# Shaping a nanobody against MreB

A phenylalanine on a helix marks this site on MreB, the rod shape-determining protein from Pseudomonadales. Around it lie hydrophobic side chains, glutamates and a loop carrying two consecutive arginines.

Target sequence: MRKALTVELYVKVATDTFRISLLSEPGREQSFRSTEVFTTRRLLVGEFSIAENCLKKAIASVVGKSLIPKSVAVVIHPEEMVDGGLSQVEERIYRELCYGAGARKVALWVGKDLSPSELRKLLDKV

Starting nanobody: EVQLVESGGGVVQPGGSLRLSCVASRITNNHNIMAWYRQTPGNQRDWLATIIGPWRKFYADSVKGRFTVSRDNAKNTVYLQMNSLRPEDTALYYCRDFGDGYWGQGTLVTVSS

Predicted structure:
Amino acid sequence: MRKALTVELYVKVATDTFRISLLSEPGREQSFRSTEVFTTRRLLVGEFSIAENCLKKAIASVVGKSLIPKSVAVVIHPEEMVDGGLSQVEERIYRELCYGAGARKVALWVGKDLSPSELRKLLDKV
Amino acid sequence: EVQLVESGGGVVQPGGSLRLSCVASRITNNHNIMAWYRQTPGNQRDWLATIIGPWRKFYADSVKGRFTVSRDNAKNTVYLQMNSLRPEDTALYYCRDFGDGYWGQGTLVTVSS
Repeated sequence: MRKALTVELYVKVATDTFRISLLSEPGREQSFRSTEVFTTRRLLVGEFSIAENCLKKAIASVVGKSLIPKSVAVVIHPEEMVDGGLSQVEERIYRELCYGAGARKVALWVGKDLSPSELRKLLDKV
Repeated sequence: EVQLVESGGGVVQPGGSLRLSCVASRITNNHNIMAWYRQTPGNQRDWLATIIGPWRKFYADSVKGRFTVSRDNAKNTVYLQMNSLRPEDTALYYCRDFGDGYWGQGTLVTVSS
């Protein structure tokens, strides 16, 4: 798929919040706080439908409208509630969240912030 | 605060079937992430199945093809259909509201001839 037809996003997740940047514009991160609470006692994404709706709107806002349809690829990076690593269930929640919000490709990352080149390497493996 | 009540456990022969139920005692968001676990004495709880929303389901390899998770949102109930039961499935079965991390009290399943 040509680069002009694919939008690559870095999506960081924090309490009731998504912070999103285009891999092509890493210094232009946008923050989207959910109007309804989606973070619960044990899960950063505990109210799945609320988080999904918030992320869907956020991605639409960052990608914008275009006459040419665009494919969305996401690296999702939970920044909280990650001590000890993520369980199988938690990893699946994040992947399903991104797919439900409109992503076609999803890579999951936990750890320190990644550079655009590192992010692209993750997306190339999916 | 959410309280979960499991039921449907019992004694069954190998190859048999049981259906477990998990009922929330308070009204909760029907889009919550619900899961089933089981535990034998002296061991950690093993994850079995998860349901997200109305149709997203996934299973541990040990039960795939034999167990099915489902939900009835009108009744705030999650089910675990267990088929082709084996003696190693003998355990205390728990449901969990994964969003808030609450556990039920468990329901005992014994598979023996």

All structures are modeled, and their binding effects are estimates that no experiment has tested. Numbering runs sequentially along each chain. The starting nanobody is the first lead, and substitutions carry forward only where stated.

## Design 1: asparagine 29 to glutamine, threonine 50 to isoleucine, phenylalanine 58 to tyrosine

Do these modest enlargements help?

Prediction: The design ranks worse than the current lead. Originally, binder Phe58 rests against target Arg92, while Asn29 and Thr50 graze target Glu47 and Val89, respectively. The variant has no reliable pose, leaving the cause open.

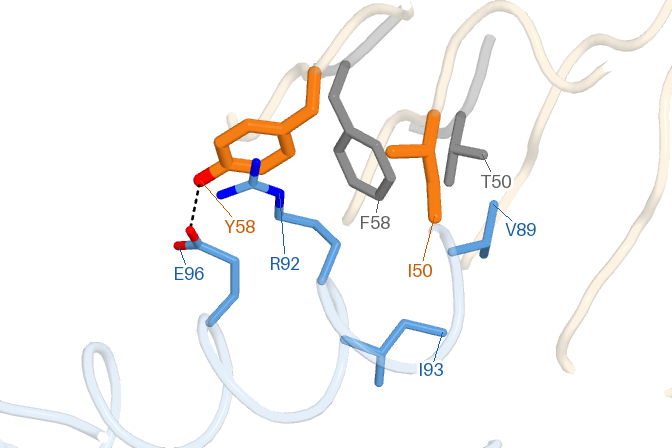
Phenylalanine 58 to tyrosine and threonine 50 to isoleucine near target Val89 and Arg92, with old side chains gray, new ones orange and target residues blue. Here and below, any dashes link polar atoms that lie close in one sampled model; the description keeps to bonds found in a majority of the models.

## Design 2: glycine 99 to isoleucine

Does a branched side chain suit this CDR3 position?

Prediction: It comes out behind. Binder Gly99 hydrogen-bonds through its backbone to target Thr40. Isoleucine may crowd that close approach, although its placement is uncertain.

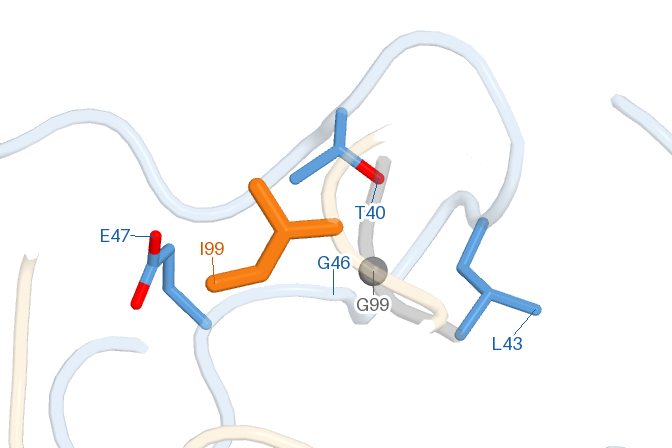
Glycine 99 to isoleucine near target Thr40 and Gly46.

## Design 3: phenylalanine 58 to glycine, glycine 99 to proline, glycine 101 to serine

What does redistributing backbone flexibility do?

Prediction: This design ranks far worse, with no dependable pose. Binder Gly101 only brushes target Arg41 and Arg42. Losing the ring against target Arg92, or stiffening the backbone beside target Thr40, could matter more, but neither is isolated.

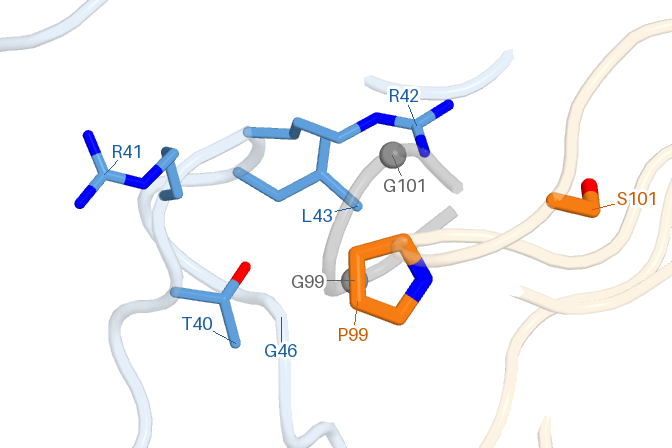
Glycine 99 to proline and glycine 101 to serine near target Thr40, Arg41 and Arg42.

## Design 4: histidine 31 to asparagine, phenylalanine 58 to glutamine, arginine 96 to tryptophan

How do two amides and a large ring fare?

Prediction: They fall far behind. Tryptophan removes a positive charge near target Arg42 but adds bulk, while the amides replace rings lying against target Ser49 and Arg92. Without a trustworthy pose, these effects remain entangled.

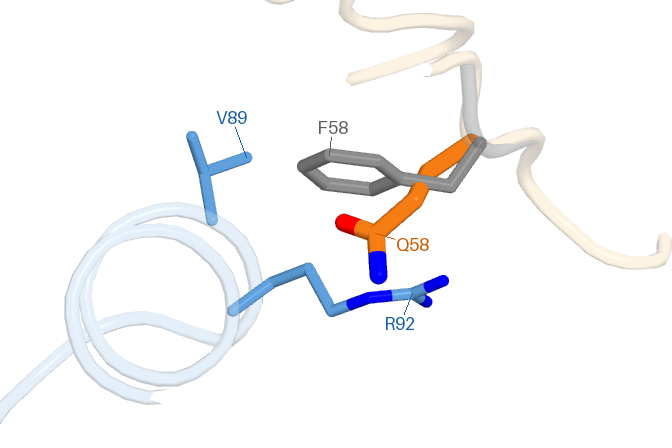
Phenylalanine 58 to glutamine, overlaid on the lead's pose near target Val89 and Arg92.

## Design 5: threonine 50 to tryptophan

Can a bigger side chain build on a glancing contact?

Prediction: Binding is expected to be much weaker. Binder Thr50 just reaches target Val89. The variant cannot be placed confidently, suggesting too little room for tryptophan. A light contact need not imply a cavity.

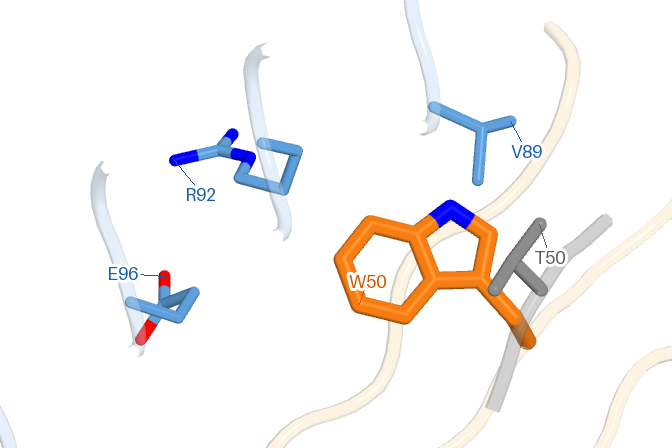
Threonine 50 to tryptophan near target Val89, Arg92 and Glu96.

## Design 6: isoleucine 52 to lysine

Is a positive charge welcome here in CDR2?

Prediction: The design ranks far worse. Binder Ile52 nestles against target Phe48 and Ile93. No clear pose emerges with lysine, plausibly because burying a charge against these nonpolar groups is costly.

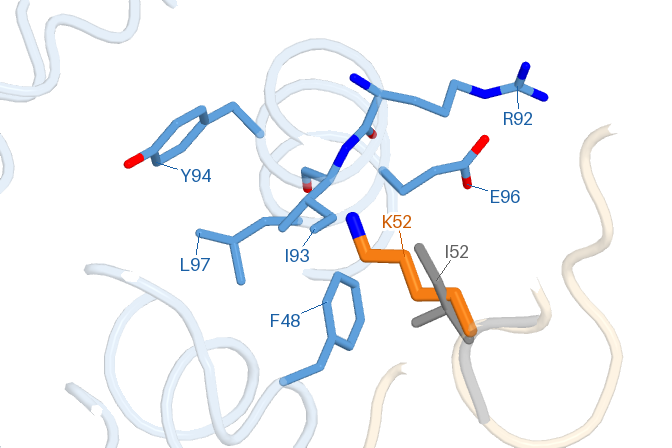
Isoleucine 52 to lysine, overlaid on the lead's pose near target Phe48 and Ile93.

## Design 7: arginine 56 to valine, phenylalanine 58 to glutamine, glycine 99 to isoleucine

What follows from altering CDR2 and CDR3 together?

Prediction: The combination comes out far behind, its pose unresolved. Binder Arg56 lies against target Phe48 and forms salt bridges with target Glu52 and Glu96. Valine cannot make those bridges, though Ile99, already unfavorable alone, may share the blame.

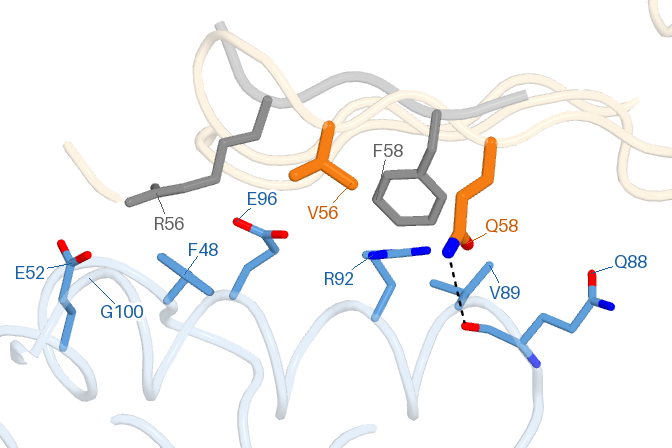
Arginine 56 to valine and phenylalanine 58 to glutamine near target Phe48, Glu52, Arg92 and Glu96.

## Design 8: phenylalanine 58 to glutamate, arginine 96 to aspartate, aspartate 100 to glycine

Do acids near the target's arginines pay off?

Prediction: This variant is predicted to bind much more weakly, and its placement is unclear. The acids could complement target Arg92 and Arg42. However, losing the Phe58 ring, or loosening the binder backbone that bonds to target Arg41, may outweigh any attraction.

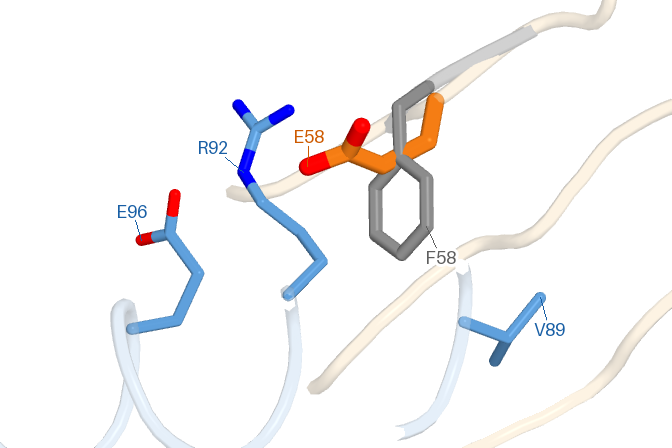
Phenylalanine 58 to glutamate, overlaid on the lead's pose near target Val89, Arg92 and Glu96.

## Design 9: arginine 56 to tyrosine

Can an aromatic ring stand in for arginine?

Prediction: It ranks far worse, without a convincing pose. Tyrosine could in principle lean on target Phe48, but cannot form salt bridges with target Glu52 and Glu96. The charge probably matters in this lead.

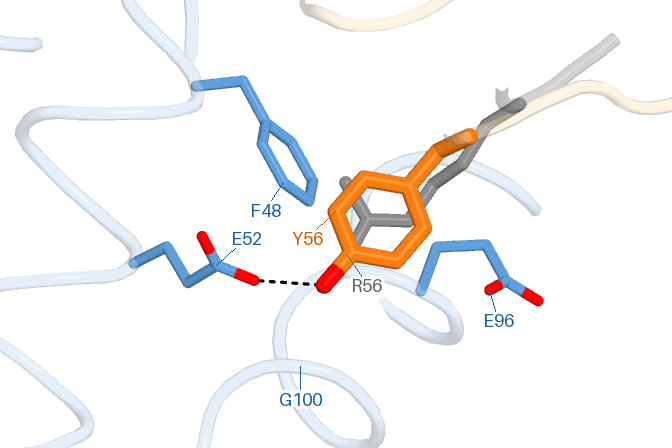
Arginine 56 to tyrosine near target Phe48, Glu52 and Glu96.

## Design 10: asparagine 30 to arginine, isoleucine 52 to leucine, arginine 96 to glutamate

What do two charge changes and a shifted branch achieve?

Prediction: The design comes out far ahead and becomes the current lead, carrying all three substitutions. Binder Glu96 forms a salt bridge with target Arg42, replacing a like-charge encounter. Leu52 keeps the contacts with target Phe48 and Ile93 and also reaches the target's own Glu96. Arg30 finds no steady partner, like the asparagine before it.

Elsewhere, binder Phe98 and Gly99 gain contacts with target Arg42, and Arg56 bonds to the backbone of target Glu96. Turning repulsion into attraction is a plausible explanation, but it is not isolated, and an acid at this position does not rescue design 8.

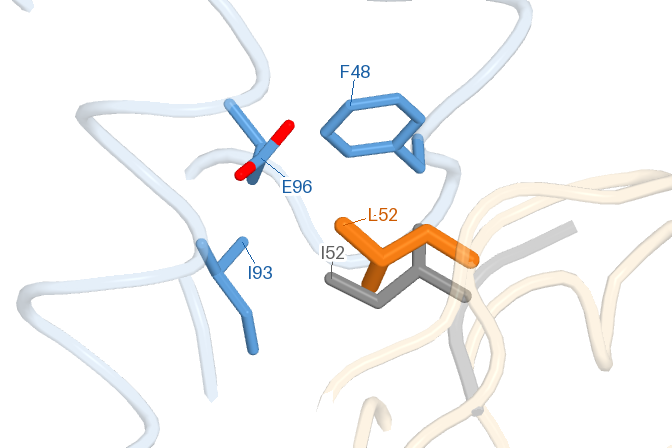
Isoleucine 52 to leucine near target Phe48, Ile93 and Glu96.

## Design 11: tyrosine 102 to histidine

Does a smaller ring suit the end of CDR3?

Prediction: It ranks worse than the current lead. Binder Tyr102 leans on target Arg41, whereas histidine holds no lasting contact. Binder Gly99 also loses its hydrogen bonds to target Thr40 and Arg42, and Phe58 leaves target Val89. Tyrosine may therefore help position the loop.

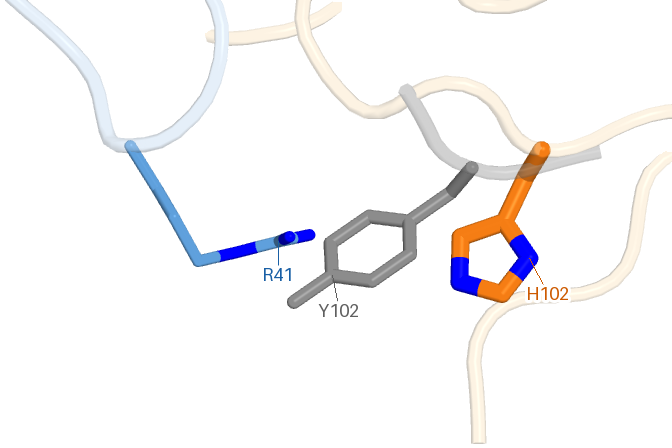
Tyrosine 102 to histidine beside target Arg41.

## Design 12: aspartate 100 to asparagine

What happens when an acid beside an arginine becomes neutral?

Prediction: The design is predicted to bind more tightly and becomes the current lead. Both residues make the same kinds of packing and backbone hydrogen bonds with target Arg41, so the contacts do not explain the gain.

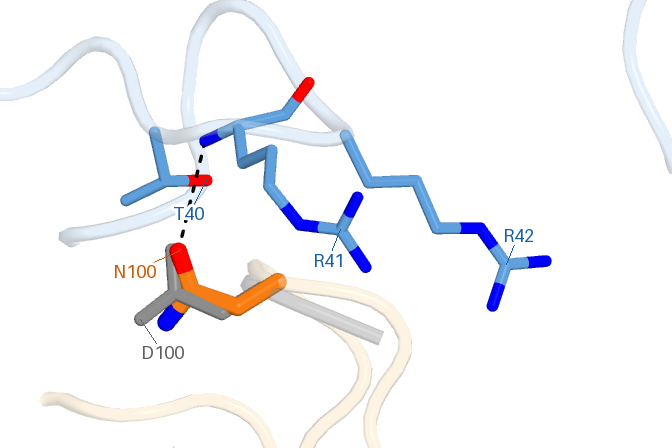
Aspartate 100 to asparagine near target Thr40, Arg41 and Arg42.

## Design 13: histidine 31 to isoleucine, glycine 99 to serine

How do a hydrophobic branch and a small hydroxyl group fare?

Prediction: The pair ranks better, and both join the current lead. Binder position 31 trades packing and a hydrogen bond with target Ser49 for a backbone hydrogen bond to target Glu47. Ser99 retains the bonds to target Thr40 and Arg42, fits against target Thr40 and Gly46, and bonds to the latter's backbone. Binder Phe98 adds a backbone bond to target Arg42.

Serine may fit where isoleucine is too bulky, although either substitution could account for the gain.

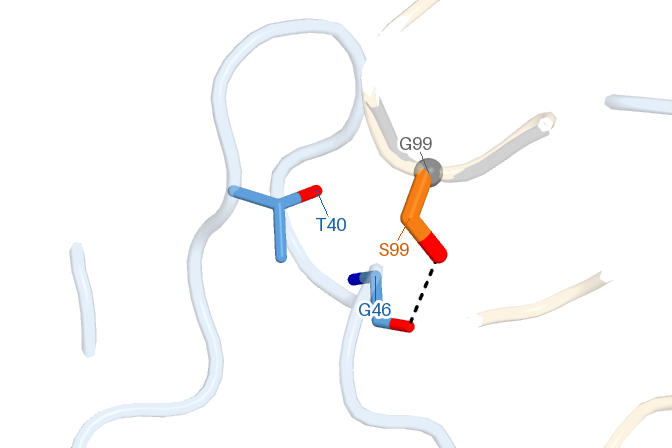
Glycine 99 to serine near target Thr40 and Gly46.

## Design 14: isoleucine 33 to threonine, phenylalanine 58 to leucine, phenylalanine 98 to tryptophan

Does resizing the hydrophobic contacts help?

Prediction: The design lands far behind. In the lead, binder Ile33, Phe58 and Phe98 all meet target Ile93, with Ile33 also covering target Phe48 and both rings touching target Val89. Shrinking two and enlarging the third may spoil this fit, but no reliable pose shows how.

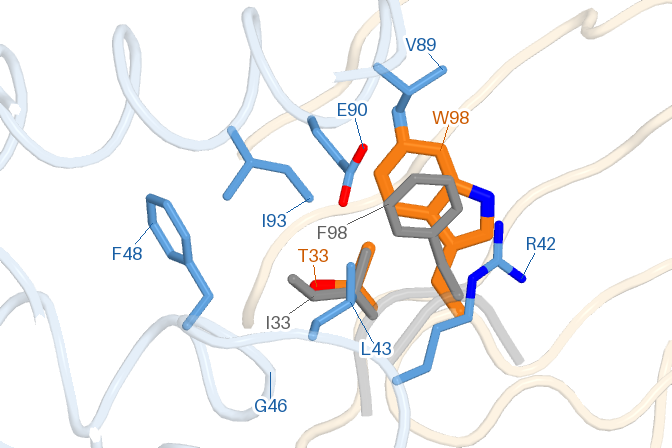
Phenylalanine 98 to tryptophan and isoleucine 33 to threonine near target Leu43, Phe48, Val89 and Ile93.

## Design 15: isoleucine 33 to tyrosine, asparagine 100 to aspartate

What comes of adding a ring and restoring the acid?

Prediction: Modeled binding is much weaker. Tyr33 keeps isoleucine's contacts, reaches target Leu43 and bonds to the backbone of target Val45, while binder Trp47 gains target Gln88. Yet Asp100 loses target Arg41, Ile31 loses its bond to target Glu47, and Leu52 leaves target Ile93 and Glu96.

Since aspartate engages target Arg41 in earlier leads, the bulky tyrosine may be shifting the interface.

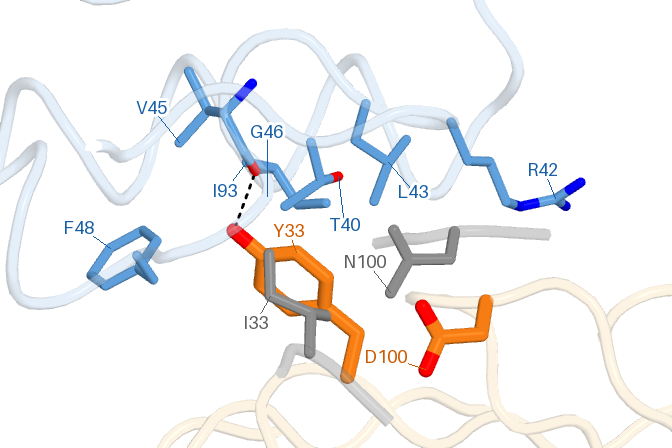
Isoleucine 33 to tyrosine and asparagine 100 to aspartate near target Arg42, Leu43, Val45 and Phe48.

## Design 16: arginine 30 to tryptophan, asparagine 32 to arginine, glycine 53 to threonine

Does it matter where CDR1 carries this arginine?

Prediction: The design ranks about level, so the current lead stays. Trp30 gives up arginine's salt bridge with target Glu47 and its bond to the backbone of target Val37. Arg32 takes over the bridge, perhaps compensating. Thr53 only skims target Phe48 and Ser49, and binder Thr50 settles against target Val89.

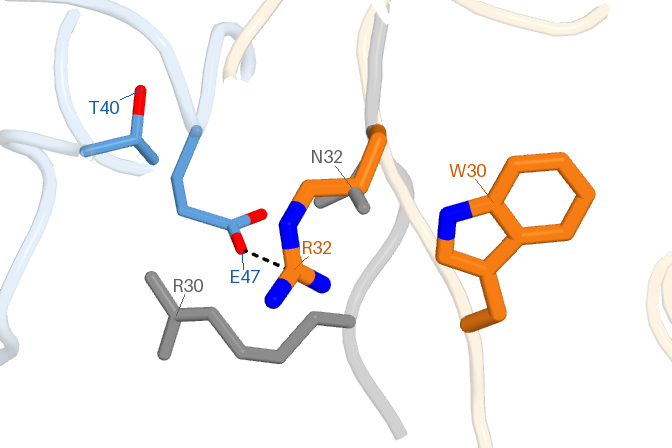
Arginine 30 to tryptophan and asparagine 32 to arginine near target Thr40 and Glu47, with the old binder overlaid on the new pose.

## What this target wants from a binder

Design 13 is the overall best, ranking far better than the start with a confidently predicted interface. It carries Arg30, Ile31, Leu52, Glu96, Ser99 and Asn100.

Final sequence: EVQLVESGGGVVQPGGSLRLSCVASRITNRINIMAWYRQTPGNQRDWLATILGPWRKFYADSVKGRFTVSRDNAKNTVYLQMNSLRPEDTALYYCEDFSNGYWGQGTLVTVSS

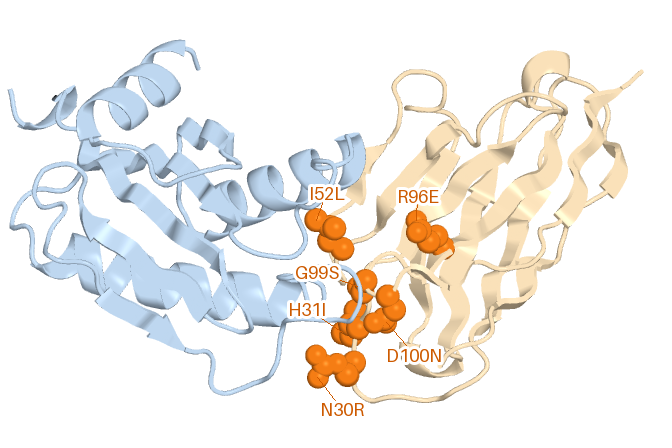
The final complex, with MreB pale blue, the nanobody pale orange and substituted side chains as orange spheres.

The predictions favor a fitted hydrophobic surface: binder Ile33 and Leu52 over target Phe48 and Ile93, with aromatic Trp47, Phe58 and Phe98 around target Val89.

Along the target's loop, they favor an acidic binder Glu96 opposite Arg42, a small Ser99 beside Thr40 and Gly46, and neutral Asn100 with aromatic Tyr102 against Arg41. An arginine at binder position 30 or 32 can pair with target Glu47.

They disfavor tryptophan at binder position 50, lysine at 52, isoleucine at 99, histidine at 102 and probably tyrosine at 33. Keeping binder Arg56 looks prudent, although it is not among the final interface contacts. Every replacement of binder Phe58 comes out behind, but always alongside other substitutions, so its importance remains an inference.